# Reshaping a nanobody against an acyl dehydratase

The target is an acyl dehydratase from Actinomycetes, or possibly one domain of it: MTLDTQTYAVTRADLVAYAEASGDHNPIHQDEDVARSVGLPGVIAHGMYTMALAARAVATWFPGAEVVSLGCKFTSPVVVPAEGAVDVVVAGEVKSSEDGLTTVALTVTSAGQKVLGMPKAVVRADG

The starting binder is a 113-residue nanobody: EVQLVESGGGVVQPGGSLRLSCVASRIDDDLIFAAWYRQTPGNQRDWLATILGNGYTSYADSVKGRFTVSRDNAKNTVYLQMNSLRPEDTALYYCRDVIHGYWGQGTLVTVSS

Computed backbone of the complex, before any changes:
């Protein structure tokens, strides 16, 4: 079963807010010169911020359900421009539904590239 | 905790080649975004090359065309192929996890005639 695709616009201000909330002040997420100095193509989103967007998509598809697990590997960065936004697109497909647990295969992309490898969520119906 | 282990350093003549390796010794996280640096005595570490999980690469001007970074995801290993080596390439070479800031202990490359 294919779920409705979710699209999230990500800005530099979102990353500043996330840094404050999470305590992750690594300058590759805010300072363009530092990011480029380590060979990155620009400022990148925190990997955990991208995971949080995937979790938001799951919560949108399955309101009230417990997210039992959300696992993935990071593969490519979400490069966030100095002005405006970049989209993070979260697609989902239900793979199984057994014993009150639903397994969702996710596809998370930005600028046409997968940014999470093998992302998968398992949710439990709220009971 | 992730530990990065560099290897492949040694003594080589000018014009020669070496391949350095960097492997993460604990497999809690993959080595997704890796960089190579080098350091000569009395100087700070100089960035040389970066490779991202999607295969994107970037190089410092001083090594473009001579050095190539690559990865083998099955082995969680990143490589630096160094060709056309010159005496000024003599340095301690470090691998770095760009996301977490971890450094390896370095592998020495000596280029001498």
């Amino acid at each position: 079963m294919t779920l409705d695709t979710q699209t999230y616009a990500v800005t530099r201000a979102d990353l500043v807010a996330y840094a404050e909330a999470s305590g992750d002040h690594n300058p590759i997420h805010q300072d363009e010169d530092v990011a480029r100095s380590v060979g990155l193509p620009g400022v990148i989103a925190h990997g955990m911020y991208t995971m949080a967007l995937a979790a938001r998509a799951v919560a949108t598809w399955f309101p009230g359900a417990e997210v039992v697990s959300l696992g993935c590997k990071f593969t490519s960065p979400v490069v966030v421009p100095a002005e405006g936004a970049v989209d993070v697109v979260v697609a989902g497909e239900v793979k199984s539904s057994e014993d009150g647990l639903t397994t969702v295969a996710l596809t998370v992309t930005s600028a046409g590239q997968k940014v999470l490898g093998m992302p998968k969520a398992v949710v439990r119906a709220d009971g | 905790e992730v530990q990065l282990v560099e290897s492949g350093g040694g003594v080589v003549q000018p014009g020669g080649s070496l391949r350095l390796s960097c492997v993460a010794s604990r497999i809690d996280d993959d080595l997704i975004f890796a960089a190579w640096y080098r350091q000569t005595p009395g100087n700070q570490r100089d960035w040389l090359a970066t490779i991202l999980g999607n295969g994107y690469t970037s190089y410092a001007d001083s090594v473009k065309g001579r050095f190539t970074v690559s990865r083998d995801n099955a082995k969680n290993t990143v490589y630096l192929q160094m060709n056309s080596l010159r005496p000024e390439d003599t340095a301690l070479y470090y691998c770095r996890d760009v996301i977490h800031g971890y450094w390896g202990q370095g592998t020495l490359v000596t280029v001498s005639s």

The site is mostly loops. On the target, helical Val38 leads into Gly39, Leu40 and Pro41, which the nanobody meets chiefly with CDR2 and framework Trp47. CDR1 and CDR2 also cover the target's Lys73 to Pro77, while CDR3 reaches its Asn26.

Every structure here is computed, and each mutation's effect is read from the predicted interface rather than measured. Numbering is sequential along each chain, not by an antibody scheme. Mutated residues belong to the nanobody, and the residues they touch to the target. Each design is compared with the parent, the best sequence so far.

## 1. p.Asn54Glu + p.Ile99Leu

Asn54 in CDR2 shares a backbone hydrogen bond with Thr75, touches Ser76 and bonds to Gln113. The backbone of Ile99 in CDR3 bonds to Asn26.

The design ranks higher and becomes the parent. Glu54 lies against Lys73 and pairs with the backbone of Phe74, while Leu99 keeps its bond. The binder's Phe33 shifts onto Ile28 and Leu40, and its Tyr56 bonds to Gly39. This reseating may explain the gain, though neither mutation can be credited alone.

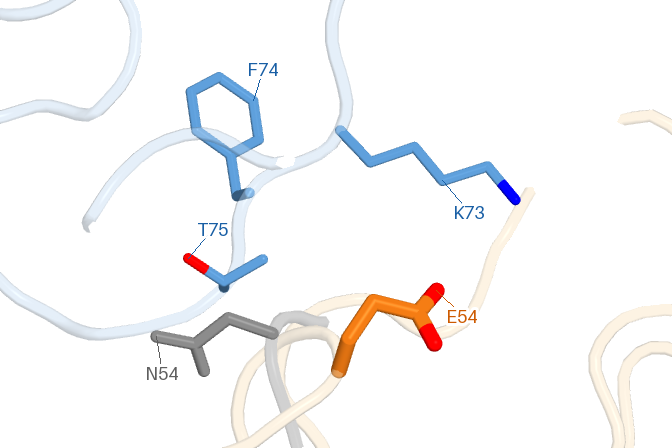
p.Asn54Glu near target Lys73, Phe74 and Thr75, with the old binder laid onto the new pose (old side chain gray, new orange, target blue). The close-ups each come from a single predicted structure, whose polar contacts are dashed; some don't hold up in repeat predictions, and the text doesn't count them.

## 2. p.Leu52Phe + p.Gly53Phe

In CDR2, Leu52 rests on Pro77, and Gly53 only grazes Phe74 and Thr75.

The modelled interface deteriorates. Phe52 spreads from Phe74 to Pro77 and Phe53 meets Lys73 and Phe74, but Glu54 loses its backbone bond. Two adjacent rings may distort the loop.

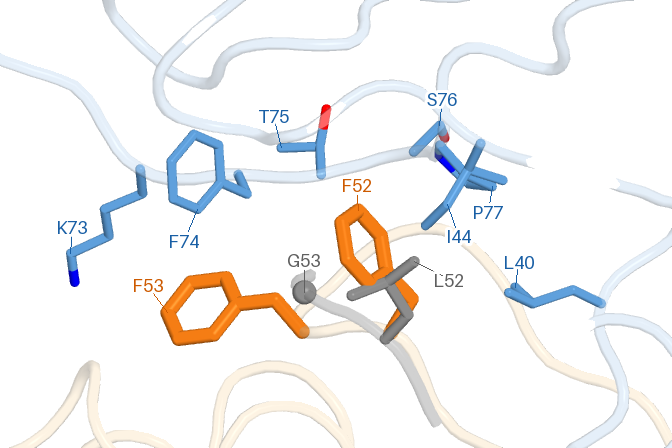
p.Leu52Phe + p.Gly53Phe beside target Lys73 to Pro77.

## 3. p.Phe33Ile + p.Gly53Tyr

Phe33 in CDR1 contacts Ile28, Val38 and Leu40, while Gly53 makes little contact.

This pair ranks lower. Ile33 retains only Leu40, Tyr53 leans on Thr75, and the binder's bonds to the Phe74 and Gly39 backbones disappear. Both ring substitutions at 53 coincide with losing the Phe74 bond, suggesting that the loop needs glycine's small size or flexibility.

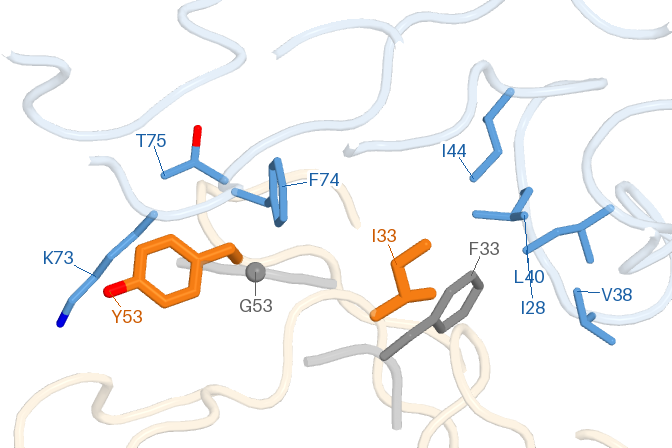
p.Phe33Ile + p.Gly53Tyr with target Ile28, Val38, Leu40 and Thr75.

## 4. p.Ile32Tyr + p.Gly55Pro

Ile32 in CDR1 sits against Phe74, and Gly55 in CDR2 brushes Thr75.

The modelled interaction gets weaker. Tyr32 still meets Phe74, and Pro55 skims Thr75 and Ser76, so the contacts explain little. Proline's rigid backbone, which cannot donate a hydrogen bond, is one possible cause.

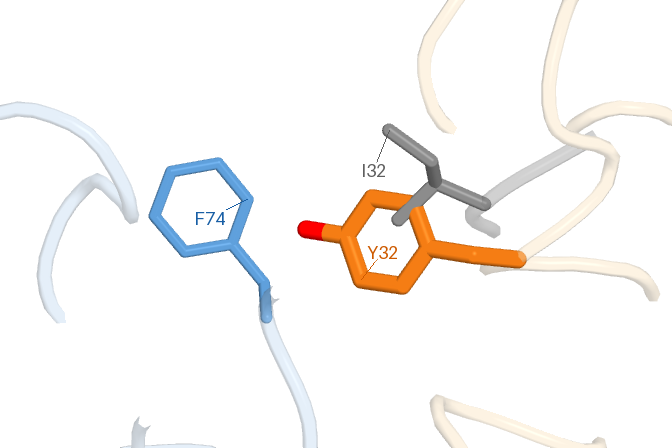
p.Ile32Tyr beside target Phe74.

## 5. p.Phe33Leu + p.Glu54Phe

Phe33 spans Ile28, Val38 and Leu40. Glu54 touches Lys73 and pairs with the Phe74 backbone.

The combination is predicted to boost binding, making it the new parent. Leu33 contacts only Leu40, and Phe54 keeps the glutamate's partners, so extra contacts cannot account for the gain. A smaller residue at 33 may let the surfaces settle together, or the ring at 54 may suit the lysine's hydrocarbon stem.

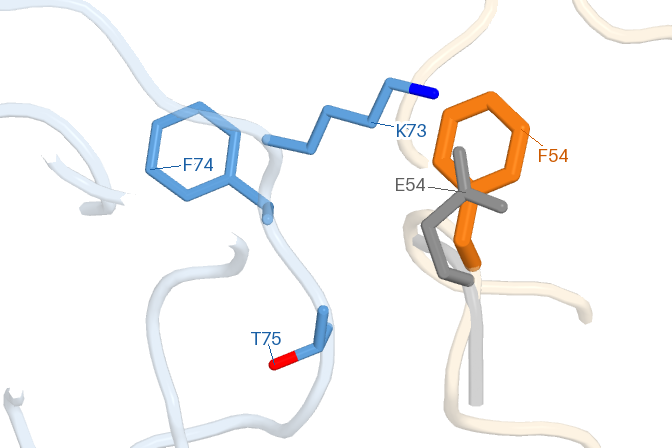
p.Glu54Phe near target Lys73, Phe74 and Thr75.

## 6. p.Tyr56Glu

Tyr56 in CDR2 lies against Leu40, Pro41 and Pro77, and hydrogen-bonds to the backbones of Gly39 and Thr75.

The design ranks far lower. The pose shifts, leaving Glu56 just within reach of Gln113, and the binder's Phe54 and Gly55 lose their backbone bonds to Phe74 and Thr75. A carboxylate probably cannot replace a ring among these nonpolar residues.

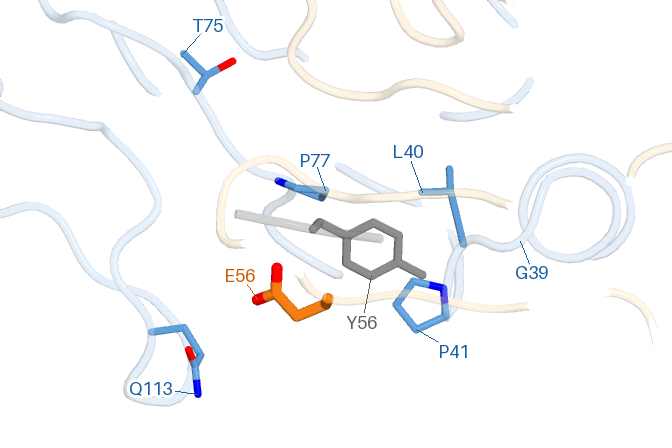
p.Tyr56Glu with target Gly39, Leu40, Pro41, Thr75, Pro77 and Gln113.

## 7. p.Leu52Phe

Leu52 rests on Pro77, and this time neighbouring Gly53 is left alone.

The modelled interface improves, and Phe52 is carried forward. Its ring reaches Ile44 and the whole stretch from Phe74 to Pro77, apparently filling space that leucine leaves open. This points to Phe53 as the problem in design 2, although the parent has changed since.

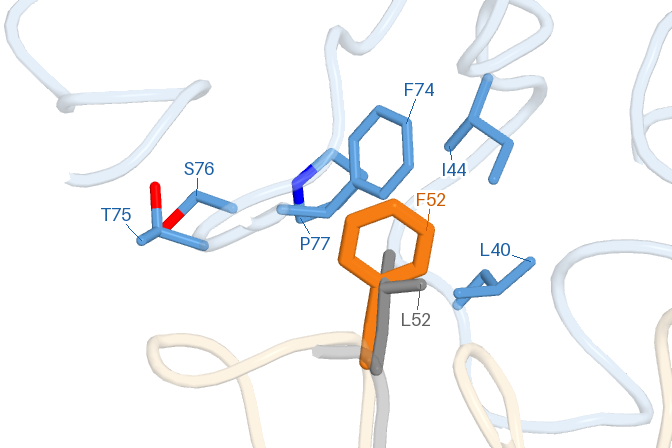
p.Leu52Phe among target Leu40, Ile44 and Phe74 to Pro77.

## 8. p.Phe54Glu + p.Tyr56Trp

Phe54 contacts Lys73 and the Phe74 backbone, while Tyr56 bridges Gly39 and Thr75 across Leu40 and both prolines.

The ranking is about the same, so the parent stays. Glu54 keeps those contacts and adds Thr75. Trp56 lacks the tyrosine's hydrogen bonds but covers Leu40, Pro41, Ser76 and Pro77, and the binder's Trp47 gains a bond to Val38. Aromatic coverage may be what matters most at 56.

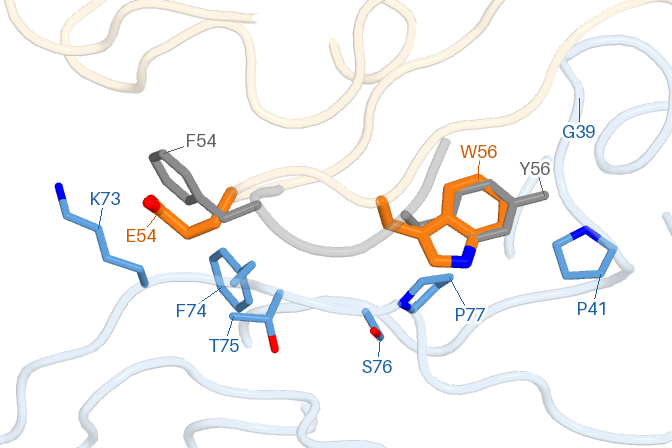
p.Phe54Glu + p.Tyr56Trp with target Gly39, Pro41 and Lys73 to Pro77.

## 9. p.Leu33Glu + p.Phe52Ile

Leu33 touches Leu40, and Phe52 covers Ile44 and Phe74 to Pro77.

This design ranks far lower, with no reliable placement on the target. A charge beside Leu40 and the loss of the ring could each be responsible.

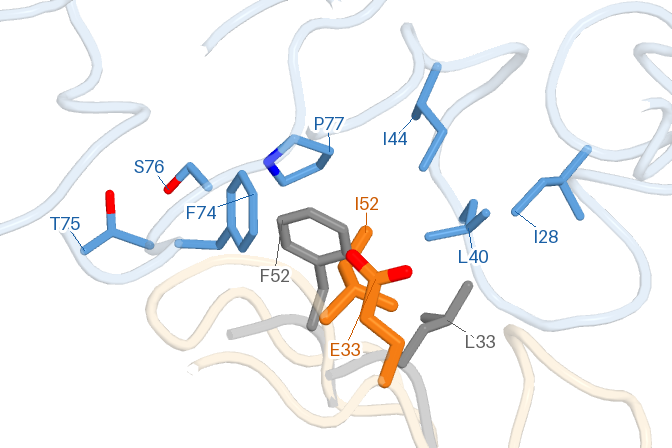
p.Leu33Glu + p.Phe52Ile laid onto the parent's pose, near target Leu40, Ile44 and Phe74 to Pro77.

## 10. p.Val98Asn

Val98 in CDR3 nestles against Val38, and its backbone bonds to Asn26.

The mutation is predicted to diminish binding. Asn98 still touches Val38, but the bond is gone. A polar amide is probably a poorer neighbour for the target's valine.

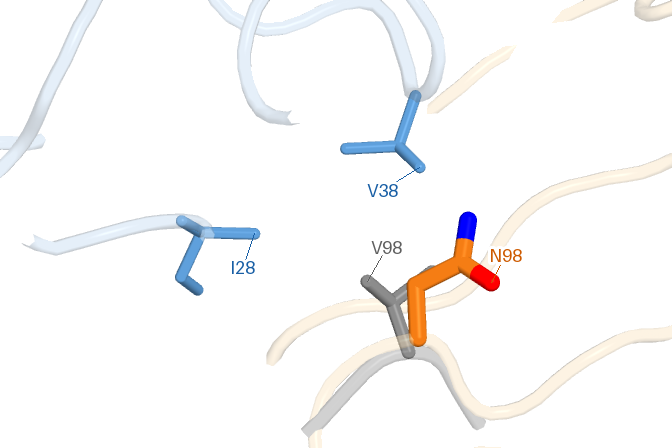
p.Val98Asn near target Ile28 and Val38.

## 11. p.Phe52Met

The ring of Phe52 stretches from Ile44 across Phe74 to Pro77.

With methionine, the modelled interaction gets weaker. Met52 holds Ile44 and Pro77 but lets go of Phe74, Thr75 and Ser76. Hydrophobicity alone seems insufficient here without a broad, flat face.

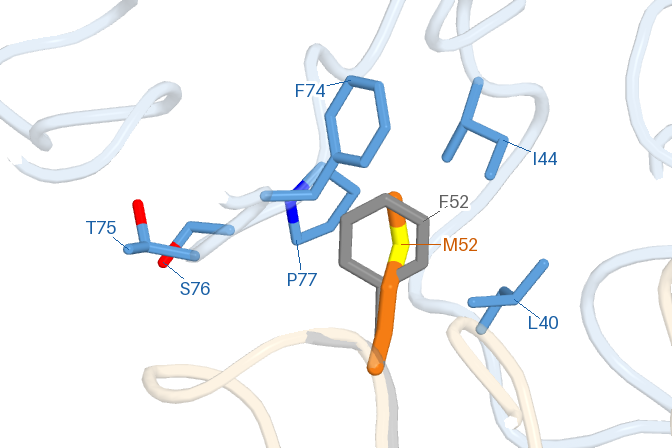
p.Phe52Met among target Leu40, Ile44 and Phe74 to Pro77.

## 12. p.Leu33Ser + p.Ser58Arg

Leu33 leans on Leu40, and Ser58 in CDR2 hydrogen-bonds to the Gly39 backbone.

The ranking falls steeply, and no trustworthy pose emerges. Serine may leave Leu40 uncovered, or arginine may be too long for the spot beside Gly39.

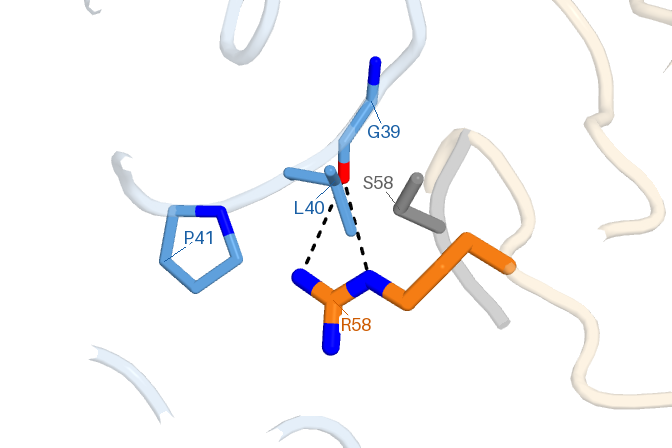
p.Ser58Arg near target Gly39, Leu40 and Pro41.

## 13. p.Leu33Val + p.Gly55Leu

Leu33 meets Leu40, while Gly55 pairs with the Thr75 backbone.

Predicted binding is essentially unchanged, and neither mutation is kept. Val33 hardly reaches Leu40, but the binder's Phe52 now contacts it. Leu55 preserves the backbone bond and also rests on Thr75. Small losses and gains may cancel.

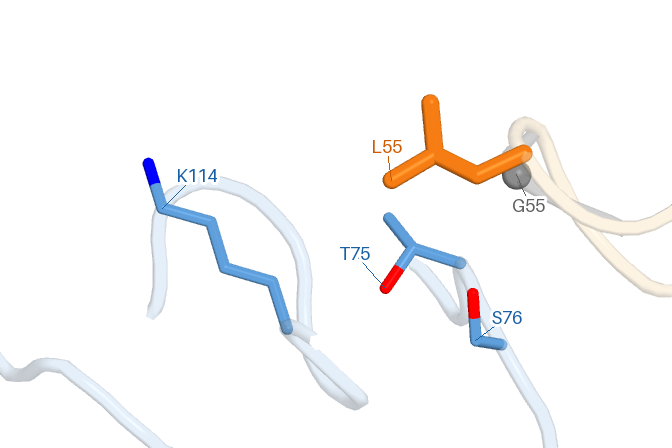
p.Gly55Leu near target Thr75, Ser76 and Lys114.

## 14. p.Ile32Leu + p.Leu99Met

Ile32 touches Phe74, and the backbone of Leu99 bonds to Asn26.

The design ranks level with the parent, which stays. Both interactions survive, and Met99 adds a contact with Ile28 to no evident benefit. These positions seem to tolerate similar hydrophobic side chains.

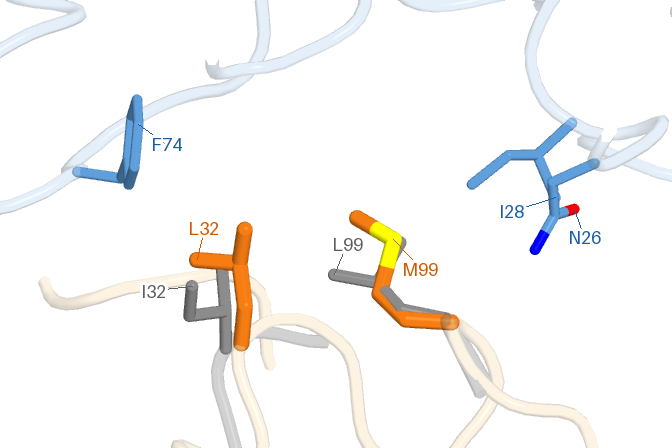
p.Ile32Leu + p.Leu99Met with target Asn26, Ile28 and Phe74.

## 15. p.Leu33Tyr

Leu33 sits against Leu40.

The modelled interface deteriorates sharply. Tyr33 reaches Ile28 as well as Leu40, but the binder's Phe52 loses Ile44 and its Tyr56 loses the Thr75 bond. Since earlier parents accommodate phenylalanine here, the trouble may be the added hydroxyl, or crowding now that 52 also carries a ring.

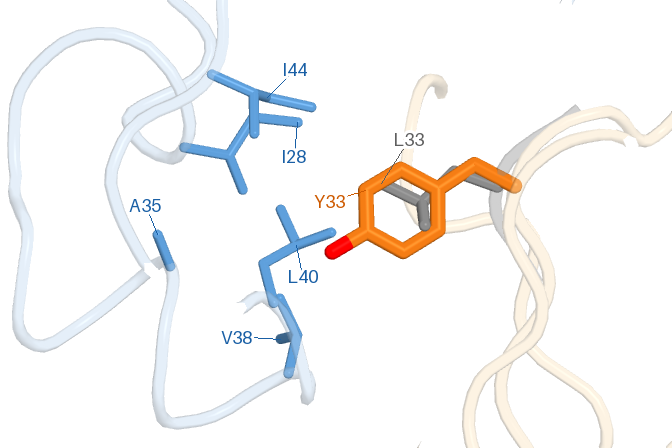
p.Leu33Tyr among target Ile28, Ala35, Val38, Leu40 and Ile44.

## 16. p.Phe52Val + p.Phe54Lys

Phe52 covers Ile44 and Phe74 to Pro77, while Phe54 touches Lys73 and bonds to Phe74.

Together, the mutations are predicted to diminish binding. Val52 reaches only Pro77, and Lys54 leaves Lys73 and pairs with the Thr75 backbone instead. Lost packing fits the methionine result, though repulsion between the lysines may contribute.

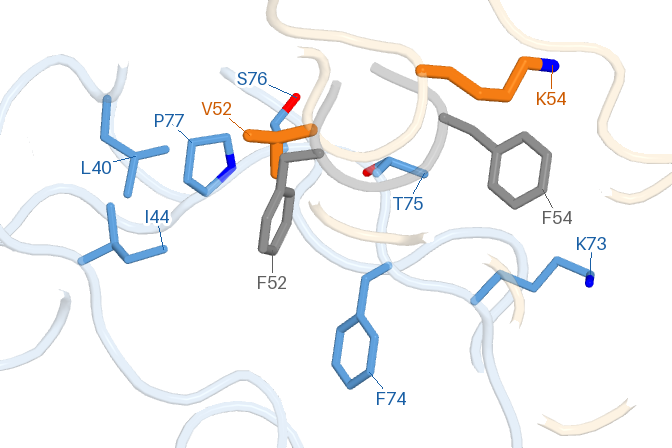
p.Phe52Val + p.Phe54Lys with target Ile44 and Lys73 to Pro77.

## 17. p.Thr50Gln + p.Tyr56Phe

Thr50 in CDR2 bonds to the Val38 backbone and lies against Gly39. Tyr56 bonds to Gly39 and Thr75 while covering Leu40, Pro41 and Pro77.

The design ranks much lower and cannot be placed with confidence. Trp56 manages without a hydroxyl in design 8, so the longer glutamine is the likelier cause, though it is not tested alone.

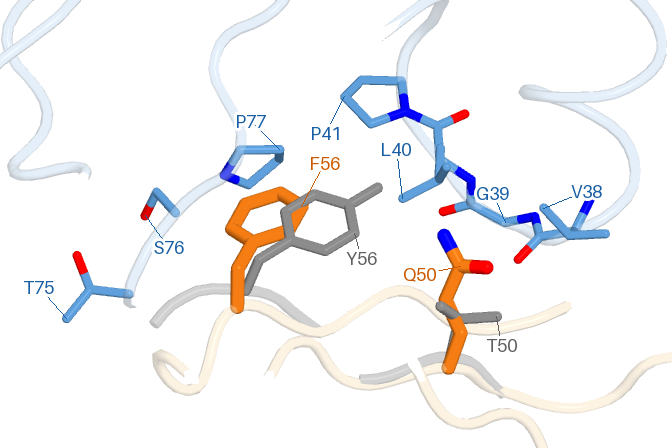
p.Thr50Gln + p.Tyr56Phe laid onto the parent's pose, near target Val38 to Pro41 and Thr75 to Pro77.

## 18. p.Thr50Val

Thr50 touches Gly39 and bonds to the Val38 backbone. Valine has nearly the same shape, with a methyl replacing the hydroxyl.

The modelled interaction gets much weaker. Val50 contacts Val38 and Gly39 but cannot make the hydrogen bond, and the binder's Phe52 loses Ile44. A new bond from its Trp47 to Val38 does not compensate, suggesting that the threonine hydroxyl is a key anchor.

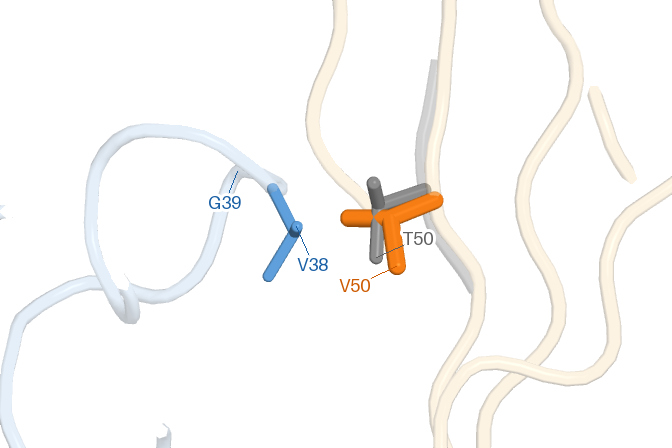
p.Thr50Val beside target Val38 and Gly39.

## 19. p.Phe54Glu

Phe54 lies against Lys73 and pairs with the Phe74 backbone.

The ranking barely moves, and the parent stays. Glu54 drops the Lys73 contact but keeps the backbone bond, which appears to matter more. This hints that Leu33 drives the gain in design 5, albeit in a different background.

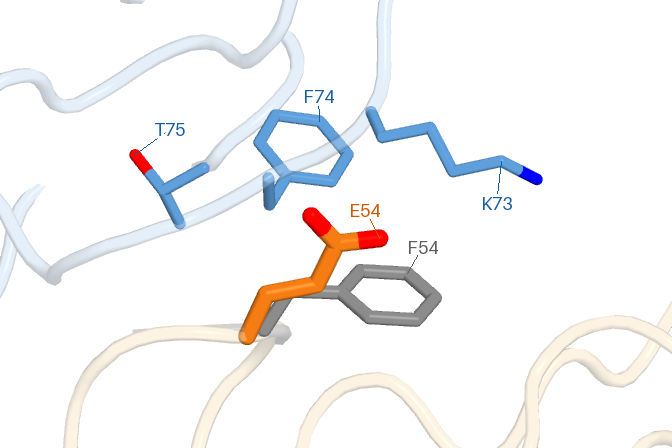
p.Phe54Glu near target Lys73, Phe74 and Thr75.

## What this target wants

The best overall is design 7, carrying p.Phe33Leu + p.Leu52Phe + p.Asn54Phe + p.Ile99Leu. It ranks far higher than the start and has a confidently predicted interface.

Its sequence is: EVQLVESGGGVVQPGGSLRLSCVASRIDDDLILAAWYRQTPGNQRDWLATIFGFGYTSYADSVKGRFTVSRDNAKNTVYLQMNSLRPEDTALYYCRDVLHGYWGQGTLVTVSS

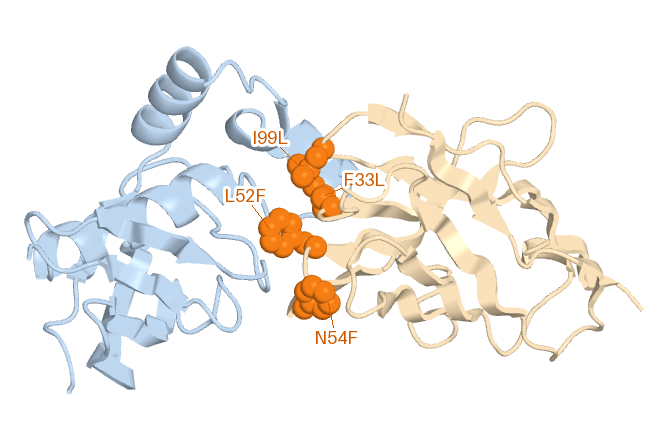
The final complex, with the target pale blue, the binder pale orange and side chains that differ from the start as orange spheres.

The predictions favor an interface carried by CDR2. That means phenylalanine at binder position 52 to cover the target's Ile44 and Phe74 to Pro77, and tyrosine or perhaps tryptophan at 56 over Leu40, Pro41 and Pro77. Threonine at 50 supplies a hydroxyl to the Val38 backbone, with the binder's Ser58 and Trp47 engaging Gly39.

Around this core, they favor modest hydrophobic side chains: leucine at 33 against Leu40, and valine at 98 against Val38. Binder positions 54, 55 and 99 work largely through backbone bonds and allow some variety.

Avoid a negative charge at 56, tyrosine at 33, asparagine at 98, and losing the hydroxyl at 50 or the ring at 52. Rings at 53, proline at 55, arginine at 58 and polar residues at 33 are also suspect, although each appears only alongside another mutation.